Interface determinants of a computed minibinder against a WSC domain

A tryptophan near the C-terminal end of the target chain is the most distinctive feature of the site studied here. The target is the WSC domain-containing protein ARB_07867-like from the abalone Haliotis rufescens, and the sequence used may be one domain of it. WSC domains are small, cysteine-rich modules generally thought to bind carbohydrates. The binder is a minibinder of 65 residues.

Target sequence: MGCYPDDPNRMLKDFREESDVMTREWCLVKCREGNYTFAGLEHYTHCFCGDSYVESVYPKKAESECNTPCTGNPQQMCGGVWRLSVFICR

Starting binder sequence: YKNIEDLSKKQAKEIIYSIRKVGMKRLSIEDYDILMEVFSREELLYYFKHPKELIKKLEEVAKNQ

Structure prediction before any mutation:
């Protein structure tokens, strides 16, 4: 889905976990196992899941702002500072 | 909206310890949330490239408690 802003209230509120070896696939599997619609990766190692988000509060941002590589696969981007790399996982 | 002087000595020391032990890239979600509360996105972009400056700032806050 692209790169989205985050904030302290969180765009995706229903699940969170970090991994020292984060990958997009790891987060997608976690969110799919929990039956969530969206997976979002942030800041190298953070995974968030949610079923919905408020589009007017979290408008899409430029993909260049999601520039923190995943610690488990540096060829992948895992969001950025205040930024989520968002995927549909259903 | 908070600022960095609102951090407790314990919070500041915990974040310093985390940066030194695991690095800026592996901060827990909890520690990252604290930083999001007290810094703007521009400030965090700067500090993640200059972690020694963040440590110095946090050390000043911990000493002033």
């Amino acid at each position: 889905m692209g790169c989205y802003p985050d904030d302290p209230n969180r765009m995706l509120k229903d699940f969170r976990e970090e991994s020292d070896v984060m990958t997009r696939e790891w987060c997608l599997v976690k969110c799919r196992e929990g039956n969530y619609t969206f997976a979002g990766l942030e800041h190298y190692t953070h995974c968030f899941c949610g079923d919905s988000y408020v589009e007017s509060v979290y408008p899409k941002k430029a993909e260049s702002e999601c520039n923190t590589p995943c610690t488990g696969n540096p060829q992948q981007m895992c969001g950025g500072v205040w930024r989520l790399s968002v995927f549909i996982c259903r | 909206y908070k600022n960095i002087e609102d951090l407790s000595k314990k919070q500041a020391k915990e974040i310093i310890y985390s940066i030194r032990k695991v690095g800026m890239k592996r901060l827990s979600i909890e520690d990252y949330d604290i930083l999001m509360e007290v810094f703007s996105r521009e400030e965090l972009l700067y500090y993640f490239k200059h972690p020694k400056e963040l440590i110095k700032k946090l050390e000043e806050v911990a000493k002033n408690q």

The tryptophan is Trp82. It lies in a loop with Gly80 and Val81, beside Arg83 on a strand. Around it the target offers two more aromatic or partly aromatic loop residues, His43 and Tyr44, a strand carrying Glu42, Thr45, His46 and Phe48, and charged residues of both signs: Arg10, Arg16, Glu17, Glu18, Asp20 and Glu65. The starting binder meets this surface with a loop (residues 24 to 28) and two helices, helix 2 and helix 3. All poses and all effects on binding described below are predictions taken from modelled structures; none has been measured. Each mutant is built on the best design so far and compared with it.

The first mutant carries three mutations, Tyr1→His, Lys25→Arg and Glu30→Lys. Tyr1, in an N-terminal loop, and Glu30, in helix 2, have no steady contact with the target, whereas Lys25, in the binder's contact loop, lies against target Tyr44. Predicted binding is improved, and the mutant becomes the best design so far. His1 and Lys30 still touch nothing steadily, while Arg25 stays against Tyr44 and adds a hydrogen bond to it. That extra bond may contribute, although the three mutations are not separated.

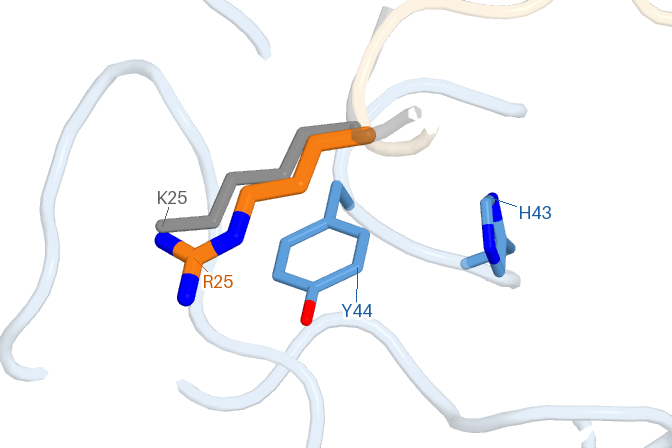
Close-up of Lys25→Arg, with the old side chain in gray, the new one in orange and target residues His43 and Tyr44 in blue. Here and below, any dashes link polar atoms that lie close in one sampled model; some don't hold up in repeat predictions, and the text doesn't count them.

The next mutant combines Tyr32→Asn, Asp33→Gln and Met36→Lys in helix 2 with Phe48→His in helix 3. Tyr32 hydrogen-bonds to Glu42 and to the backbone of Trp82, and rests on Glu42, His43 and His46. Asp33 forms salt bridges with Arg10 and Arg16, Met36 covers Asp7, Pro8 and Trp82, and Phe48 sits against His43 and Val81. The combination is strongly disfavored by the calculation, so the best design so far stands. The model finds no reliable placement for this binder, and new contacts cannot be read. One plausible factor is the loss of the negative charge that faces two target arginines, but four mutations came together and none can be blamed alone.

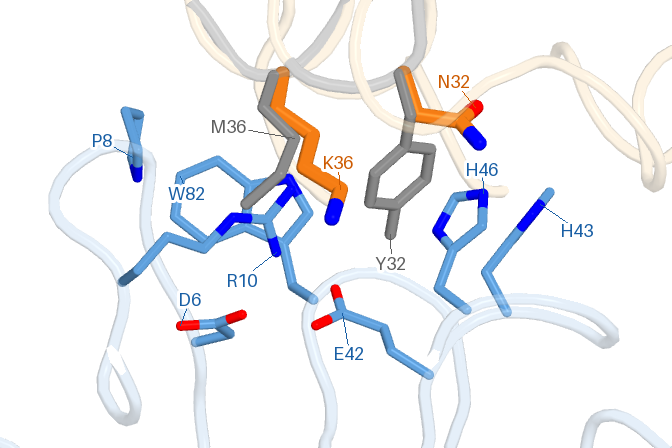
Close-up of Tyr32→Asn and Met36→Lys, laid onto the earlier design's pose, with target residues including Arg10, Glu42, His43, His46 and Trp82.

A single mutation follows, Ile29→Asp. Ile29 is in helix 2 and nestles among target residues Arg16, Glu17, Glu18, His46 and Phe48, while its backbone hydrogen-bonds to Glu18. Computed binding goes down by a large margin, and the mutation is not carried forward. Again the model gives no trustworthy pose. The likely reason is that aspartate replaces a nonpolar side chain beside Phe48 and brings a negative charge close to two target glutamates.

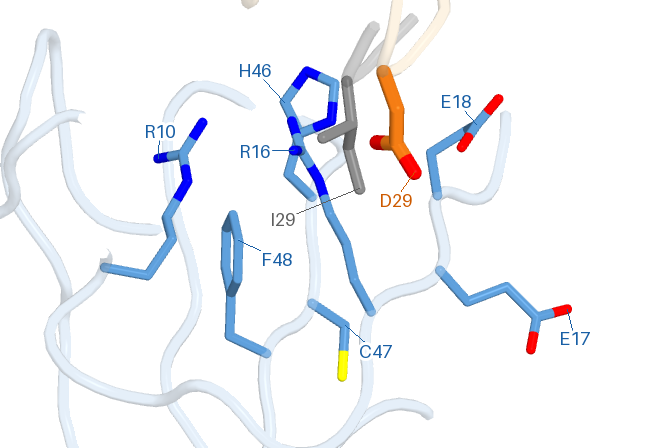
Close-up of Ile29→Asp, with target residues including Arg16, Glu17, Glu18, His46 and Phe48.

The next mutant also has one mutation, Arg41→Ile, in helix 3. Arg41 forms a salt bridge with target Glu65, hydrogen-bonds to the backbone of Val81 and lies along Trp82 and Arg83, the last being a neighbor of like charge. The calculation strongly disfavors the change, and the best design so far is kept. Ile41 retains only the contact with Trp82. Isoleucine has neither the charge to pair with Glu65 nor a polar group to hydrogen-bond, which probably outweighs any relief from the repulsion near Arg83.

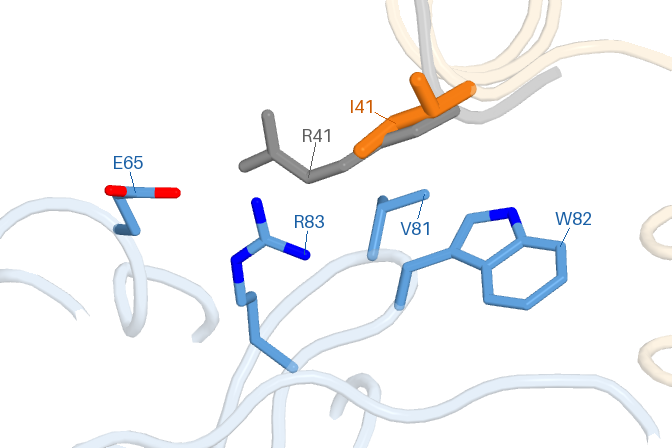
Close-up of Arg41→Ile, with target residues Glu65, Val81, Trp82 and Arg83.

Four mutations come next: Ala12→Lys in helix 1, Arg25→Lys and Arg26→Lys in the contact loop, and Ala62→Leu in helix 4. Residues 12 and 62 are away from any steady target contact. Arg25 hydrogen-bonds to Tyr44 and lies against it, and Arg26 only grazes Asp20, Thr45 and Thr71. Predicted binding is essentially unchanged, and the best design so far remains in place. Lys25 still covers Tyr44 but without the hydrogen bond, while Lys26 settles against Asp20. Both loop mutations preserve positive charge, which may be why the set is tolerated.

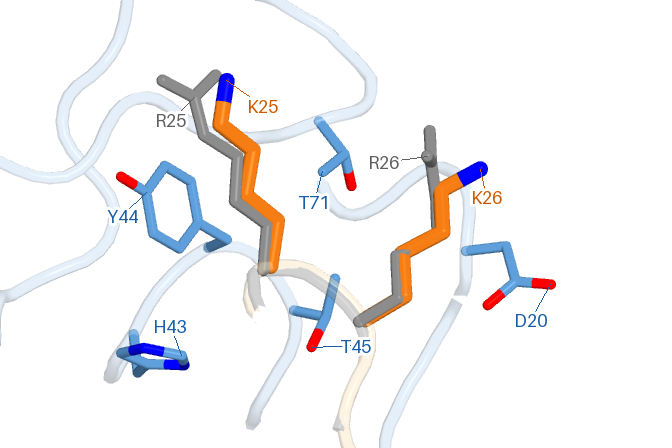
Close-up of Arg25→Lys and Arg26→Lys, with target residues Asp20, His43, Tyr44, Thr45 and Thr71.

Another fourfold mutant has Met24→Tyr, Arg25→Tyr and Leu27→Gln in the contact loop and Leu44→Val in helix 3. Met24 makes only marginal contact with His43, Arg25 holds Tyr44 as before, Leu27 hydrogen-bonds through its backbone to His46, and Leu44 rests on Val81. Predicted binding is greatly reduced, and none of the four is retained. Yet most contacts survive: Tyr25 still lies on Tyr44, Gln27 keeps the backbone bond to His46, and Val44 still meets Val81. Elsewhere, binder Glu37 loses its contact with Pro8. These contacts do not explain so large a drop.

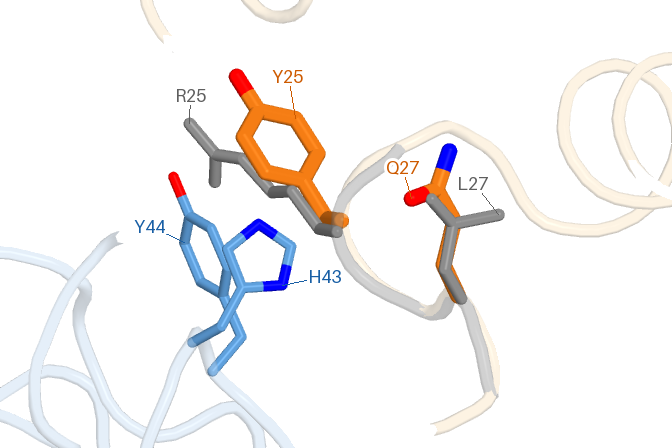
Close-up of Arg25→Tyr and Leu27→Gln, with target residues His43 and Tyr44.

The mutant after this replaces three arginines with lysine: Arg25→Lys, Arg26→Lys and Arg41→Lys. The roles of the old residues are those already described, with Arg25 on Tyr44, Arg26 near Asp20, and Arg41 joined to Glu65 and to the backbone of Val81. The calculation disfavors the mutant, plainly though not drastically, and the best design so far is unchanged. Lys25 covers Tyr44 and gains a backbone hydrogen bond to Thr45, and Lys26 lies against Asp20. Lys41 stays along Trp82 and close to the like charge of Arg83, but loses both the salt bridge and the hydrogen bond. Since the two loop mutations were tolerated in an earlier combination, suspicion falls on position 41, without proof.

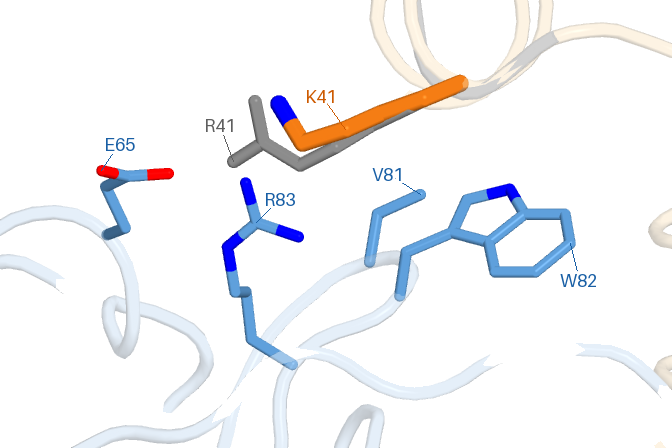
Close-up of Arg41→Lys, with target residues Glu65, Val81, Trp82 and Arg83.

Arg25→Ile, Ile29→Ser and Arg41→His are then combined. The first affects the residue on Tyr44, the second the nonpolar contact with Phe48 and its neighbors, and the third the partner of Glu65. Computed binding falls sharply, and the best design so far holds. The model offers no dependable pose, so the fate of each contact is unknown. Serine is smaller and more polar than isoleucine and probably suits the ground around Phe48 poorly, but the mutant does not isolate that effect.

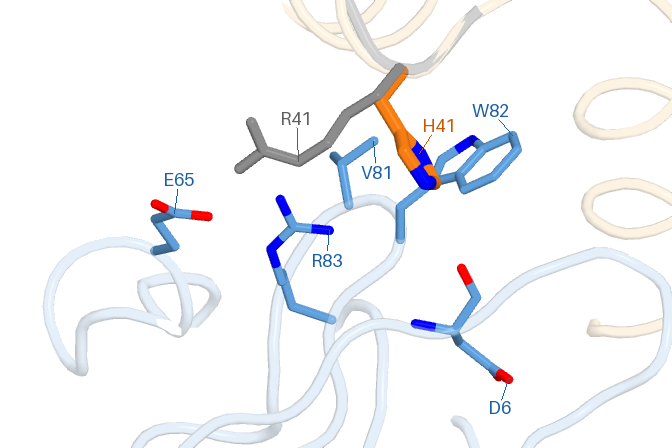
Close-up of Arg41→His, laid onto the earlier design's pose, with target residues including Glu65, Val81, Trp82 and Arg83.

One mutation, Phe48→Met, makes up the next mutant. Phe48 is in helix 3 and sits against His43 and Val81. Predicted binding is improved, and Met48 is carried forward in the new best design so far. The methionine keeps its contact with His43 and exchanges Val81 for Tyr44. A likely reason is that methionine is nonpolar like phenylalanine but more flexible, and so adapts more easily to the two target rings.

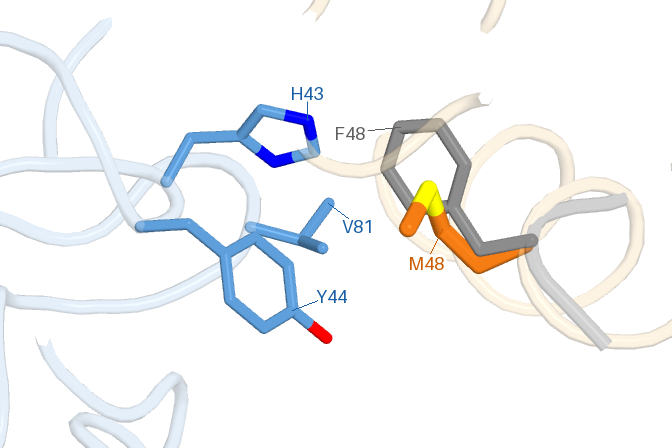
Close-up of Phe48→Met, with target residues His43, Tyr44 and Val81.

With Met48 in place, the next single mutation is Arg25→Val. In this model Arg25 lies against Tyr44 without a hydrogen bond to it. Predicted binding is about the same, so the best design so far keeps its arginine. Val25 also rests on Tyr44, and neighboring Arg26 picks up a contact with Thr71. It seems that a nonpolar side chain can cover the tyrosine ring about as well as arginine does here.

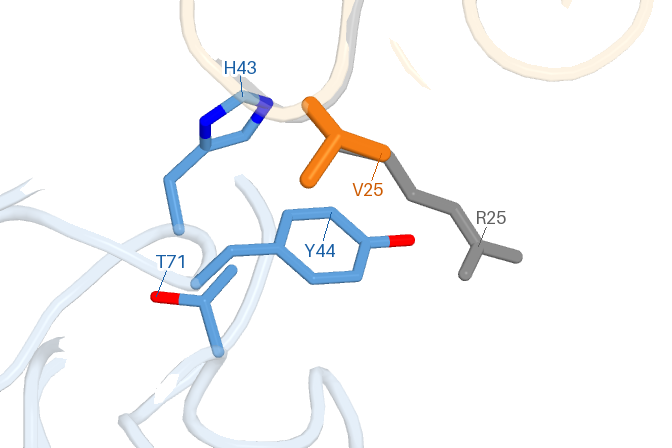
Close-up of Arg25→Val, with target residues His43, Tyr44 and Thr71.

Next come Arg26→Ala in the loop, Glu37→Pro in helix 2, and Arg41→Lys and Leu44→Thr in helix 3. Arg26 brushes Asp20, Thr45 and Thr71; Glu37 touches Pro8; Arg41 serves Glu65, Val81, Trp82 and Arg83; Leu44 covers Val81. The calculation strongly disfavors the set, and it is set aside. No reliable pose emerges. Proline is generally a poor fit within a helix and may disturb helix 2, but the other three mutations could contribute as well.

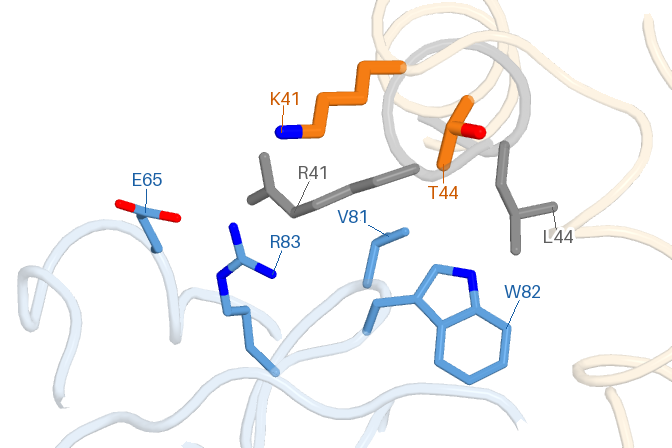
Close-up of Arg41→Lys and Leu44→Thr, with target residues Glu65, Val81, Trp82 and Arg83.

A further mutant joins Arg25→Tyr and Arg26→Glu in the contact loop with Phe39→Leu, in the loop between helices 2 and 3, and Leu45→Arg in helix 3. Arg25 is on Tyr44, Arg26 skims Asp20, Thr45 and Thr71, Phe39 has slight contact with Trp82, and Leu45 rests on Val81. Predicted binding is much reduced, leaving the best design so far as it was. The pose is once more unreliable. Glu26 would put a negative charge near target Asp20, a probable source of repulsion, though its share in the result is not isolated.

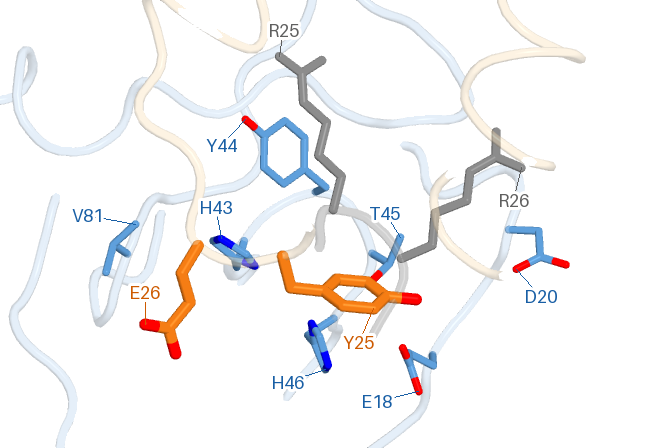
Close-up of Arg25→Tyr and Arg26→Glu, with target residues including Asp20, Tyr44, Thr45 and His46.

In the following mutant the mutations are Lys13→Leu in helix 1, Asp31→Asn in helix 2 and Leu45→Glu in helix 3. Lys13 and Asp31 have no steady target contact, and Leu45 lies on Val81. The calculation neither favors nor disfavors the mutant noticeably, and the best design so far stays. Leu13 and Asn31 remain clear of the target, while Glu45 still lies against Val81. The preserved contact may explain why the acidic residue is tolerated.

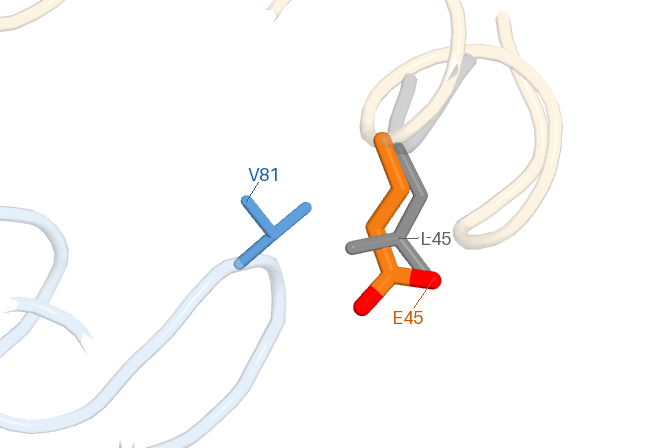
Close-up of Leu45→Glu, with target residue Val81.

Lys13→Leu and Leu45→Glu appear again, now with Glu37→Ser in helix 2 and Phe39→Ile in the loop that follows. Glu37 touches Pro8, Phe39 makes slight contact with Trp82, and Leu45 covers Val81. The mutant is favored by the calculation, and all four mutations enter the best design so far. Ser37 and Ile39 have no steady target contact, and Glu45 remains on Val81. The gains lie elsewhere: Arg25 forms a backbone hydrogen bond to Thr45, Arg26 settles on Asp20, and Tyr32 reaches Trp82. Against these, Asp33 loses its salt bridge with Arg16, and Met36 leaves Asp7 and Pro8. The improvement may reflect a slight resettling of the binder, and no single mutation can be credited.

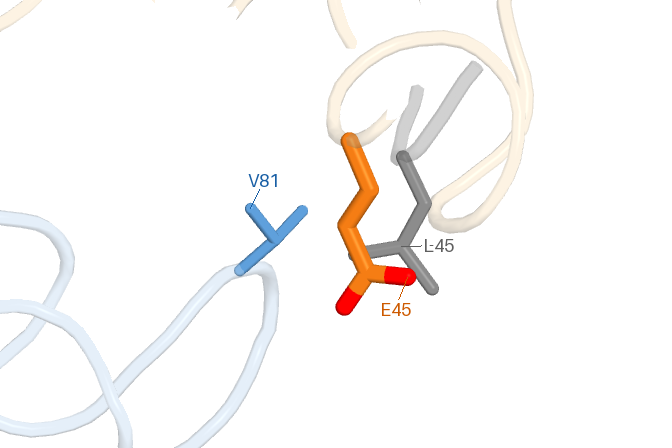
Close-up of Leu45→Glu in this combination, with target residue Val81.

On this new background, Arg26→Lys, Ile29→Tyr and Asp33→Glu are combined. Arg26 now hydrogen-bonds to the backbone of Asp20 and lies against Asp20 and Thr71. Ile29 contacts Arg16, Glu17, His46 and Phe48, and Asp33 forms a salt bridge with Arg10. Computed binding goes down steeply, and the best design so far is retained. No confident placement is available for the new side chains. Tyrosine is much bulkier than isoleucine and may not fit the same space, but the mutant cannot separate this from the other two changes.

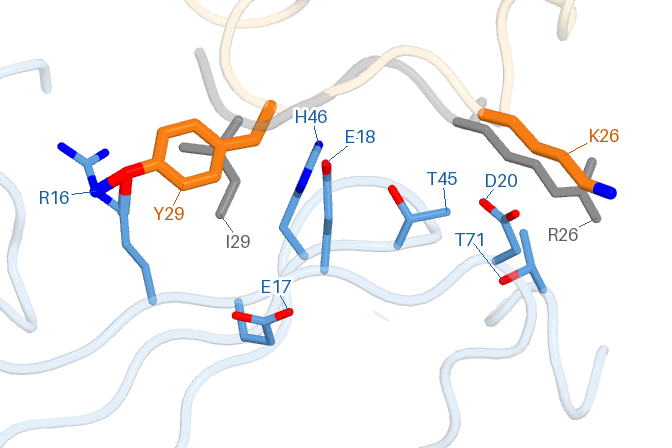
Close-up of Ile29→Tyr and Arg26→Lys, with target residues including Arg16, Glu17, Asp20, His46 and Thr71.

The contact loop alone changes in the next mutant, through Met24→Phe, Arg25→Gly and Arg26→Lys. Met24 hydrogen-bonds through its backbone to His43, Arg25 lies on Tyr44 with a backbone bond to Thr45, and Arg26 holds Asp20 and Thr71. The calculation disfavors the mutant strongly, and it is not adopted. Phe24 keeps the backbone bond, but Gly25 merely skirts His43, Tyr44, Thr45 and Thr71. Lys26 retains Asp20 alone, without the hydrogen bond, and Tyr32 loses its packing against Glu42. Glycine has no side chain to cover Tyr44, which probably contributes.

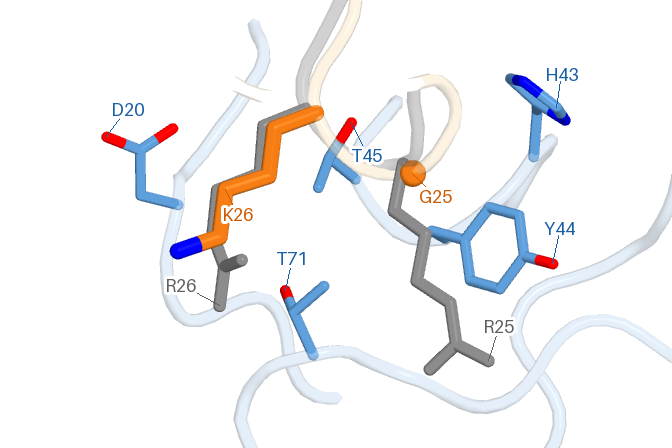
Close-up of Arg25→Gly and Arg26→Lys, with target residues Asp20, His43, Tyr44, Thr45 and Thr71.

Gln11→Glu in helix 1, Arg25→Lys in the loop and Met48→Phe in helix 3 form another mutant. Gln11 has no steady target contact, Arg25 engages Tyr44 and Thr45, and Met48 lies on His43 and Tyr44. Predicted binding is greatly reduced, so Met48 and its companions stay. Lys25 and Phe48 keep the contacts of the residues they replace. Arg41 gains a hydrogen bond to the backbone of Val81 and Leu44 a contact with His43, while the backbone bond from Met24 to His43 and the contact of Glu45 with Val81 disappear. The result agrees with the earlier preference for methionine at 48, but the contacts do not account for its size.

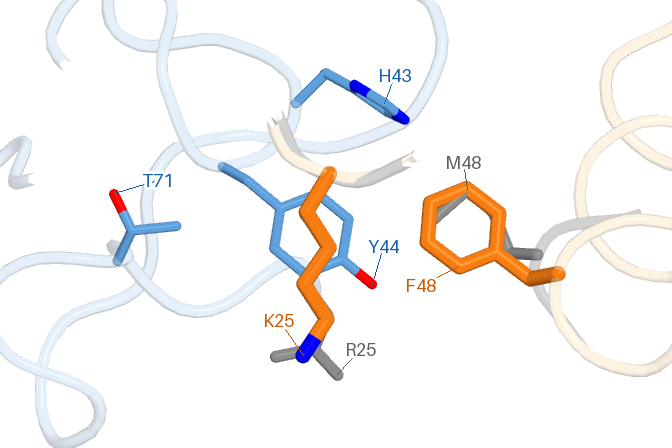
Close-up of Arg25→Lys and Met48→Phe, with target residues His43, Tyr44 and Thr71.

The next three mutations are Arg25→Asp and Ser28→Asn in the contact loop and Arg41→Met in helix 3. Arg25 has the role just described, Ser28 grazes Glu18 and His46, and Arg41 now lies along Val81, Trp82 and Arg83. The mutant is strongly disfavored, and the best design so far is untouched. Asp25 has only slight contact with Trp82, Asn28 has no steady contact, and Met41 lands on His46. Met24 loses its backbone bond to His43, Tyr32 its contact with Glu42, and Met36 its contact with Val81. So many exchanged partners suggest that the binder sits differently on the target, and the cause cannot be assigned to one mutation.

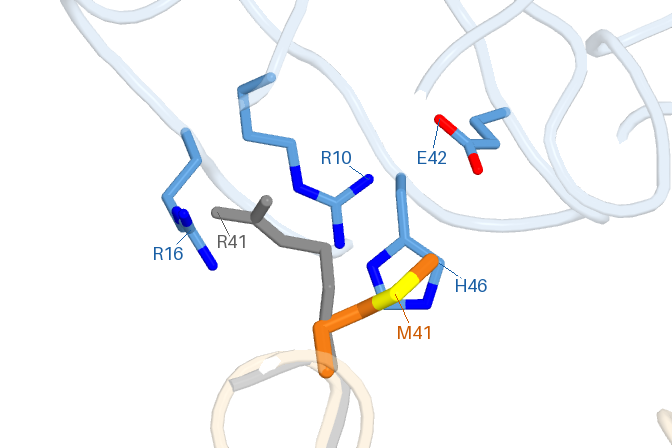
Close-up of Arg41→Met, with the old binder laid onto the new pose and target residues Arg10, Arg16, Glu42 and His46.

A single mutation in helix 2, Tyr32→Arg, gives the mutant that follows. Tyr32 hydrogen-bonds to Glu42 and to the backbone of Trp82, and lies against Glu42, His43, His46 and Trp82. Computed binding drops by a large margin, and the tyrosine is kept. Arg32 forms a salt bridge with Glu42 and still meets His43 and His46, but it loses Trp82 and comes near the like charge of Arg10. Among the neighbors, Arg26 gains Thr45 and Arg41 a hydrogen bond to the backbone of Val81, whereas Met24 loses its backbone bond to His43, Ile29 its contact with Glu17, and Arg41 its contact with Arg83. The new salt bridge apparently does not repay the loss at Trp82 and the repulsion from Arg10.

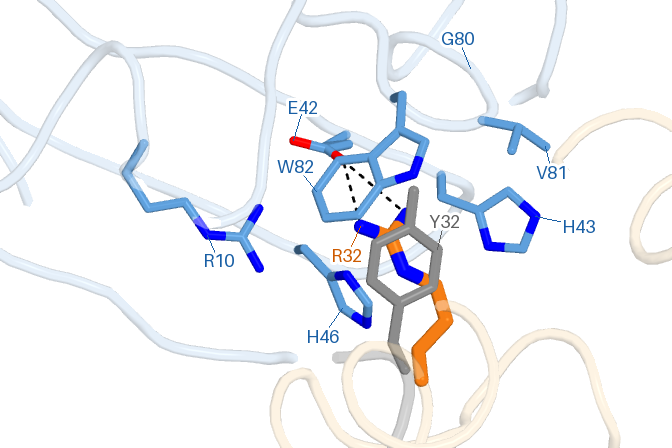
Close-up of Tyr32→Arg, with target residues including Arg10, Glu42, His43, His46 and Trp82.

The best design overall is therefore the mutant that brought in Leu13, Ser37, Ile39 and Glu45, on top of His1, Arg25, Lys30 and Met48 from the earlier gains. Its predicted binding is far better than that of the starting design, and its modelled interface is confident.

Best binder sequence: HKNIEDLSKKQALEIIYSIRKVGMRRLSIKDYDILMSVISREELEYYMKHPKELIKKLEEVAKNQ

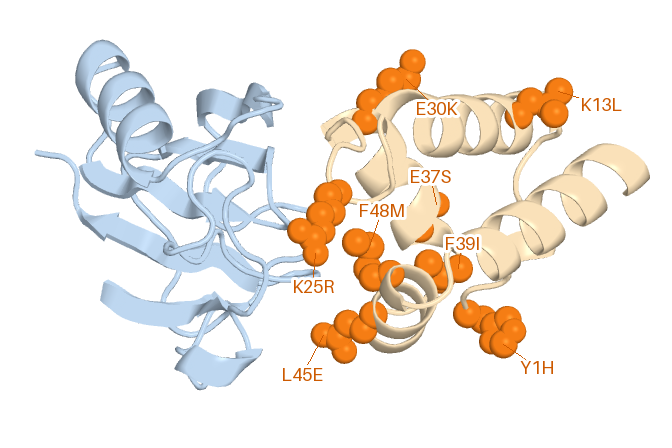
The whole complex of the best design, with the target in pale blue, the binder in pale orange and the side chains that differ from the start as orange spheres.

What the predictions favor for this target can be summarized by position. The clearest evidence comes from single mutations. Position 29 favors a nonpolar side chain of isoleucine's size beside Phe48 and Glu17; aspartate is strongly disfavored, and serine and tyrosine occur only in combinations that fail. Position 32 favors tyrosine, which serves Glu42 and Trp82 together; a positive charge there, near Arg10, is to be avoided. Position 41 favors arginine over isoleucine, and the combinations with lysine, histidine or methionine all do worse. Position 48 favors methionine against His43 and Tyr44.

Position 25 is more permissive. Arginine and valine are predicted to be about equal over Tyr44, and lysine is tolerated in one combination, whereas glycine and aspartate appear only in failing ones. Other lessons are tentative, because the mutations came together. A positive residue at 26 suits Asp20, an acidic one at 33 suits Arg10, and nonpolar residues at 36 and 44 suit the surface around Val81 and Trp82. Position 45 accepts glutamate against Val81. Overall, the predictions favor a binder that covers the target's rings with well-fitted side chains, sets opposite charges against Arg10 and Asp20, and avoids placing polar or like-charged groups where these contacts form.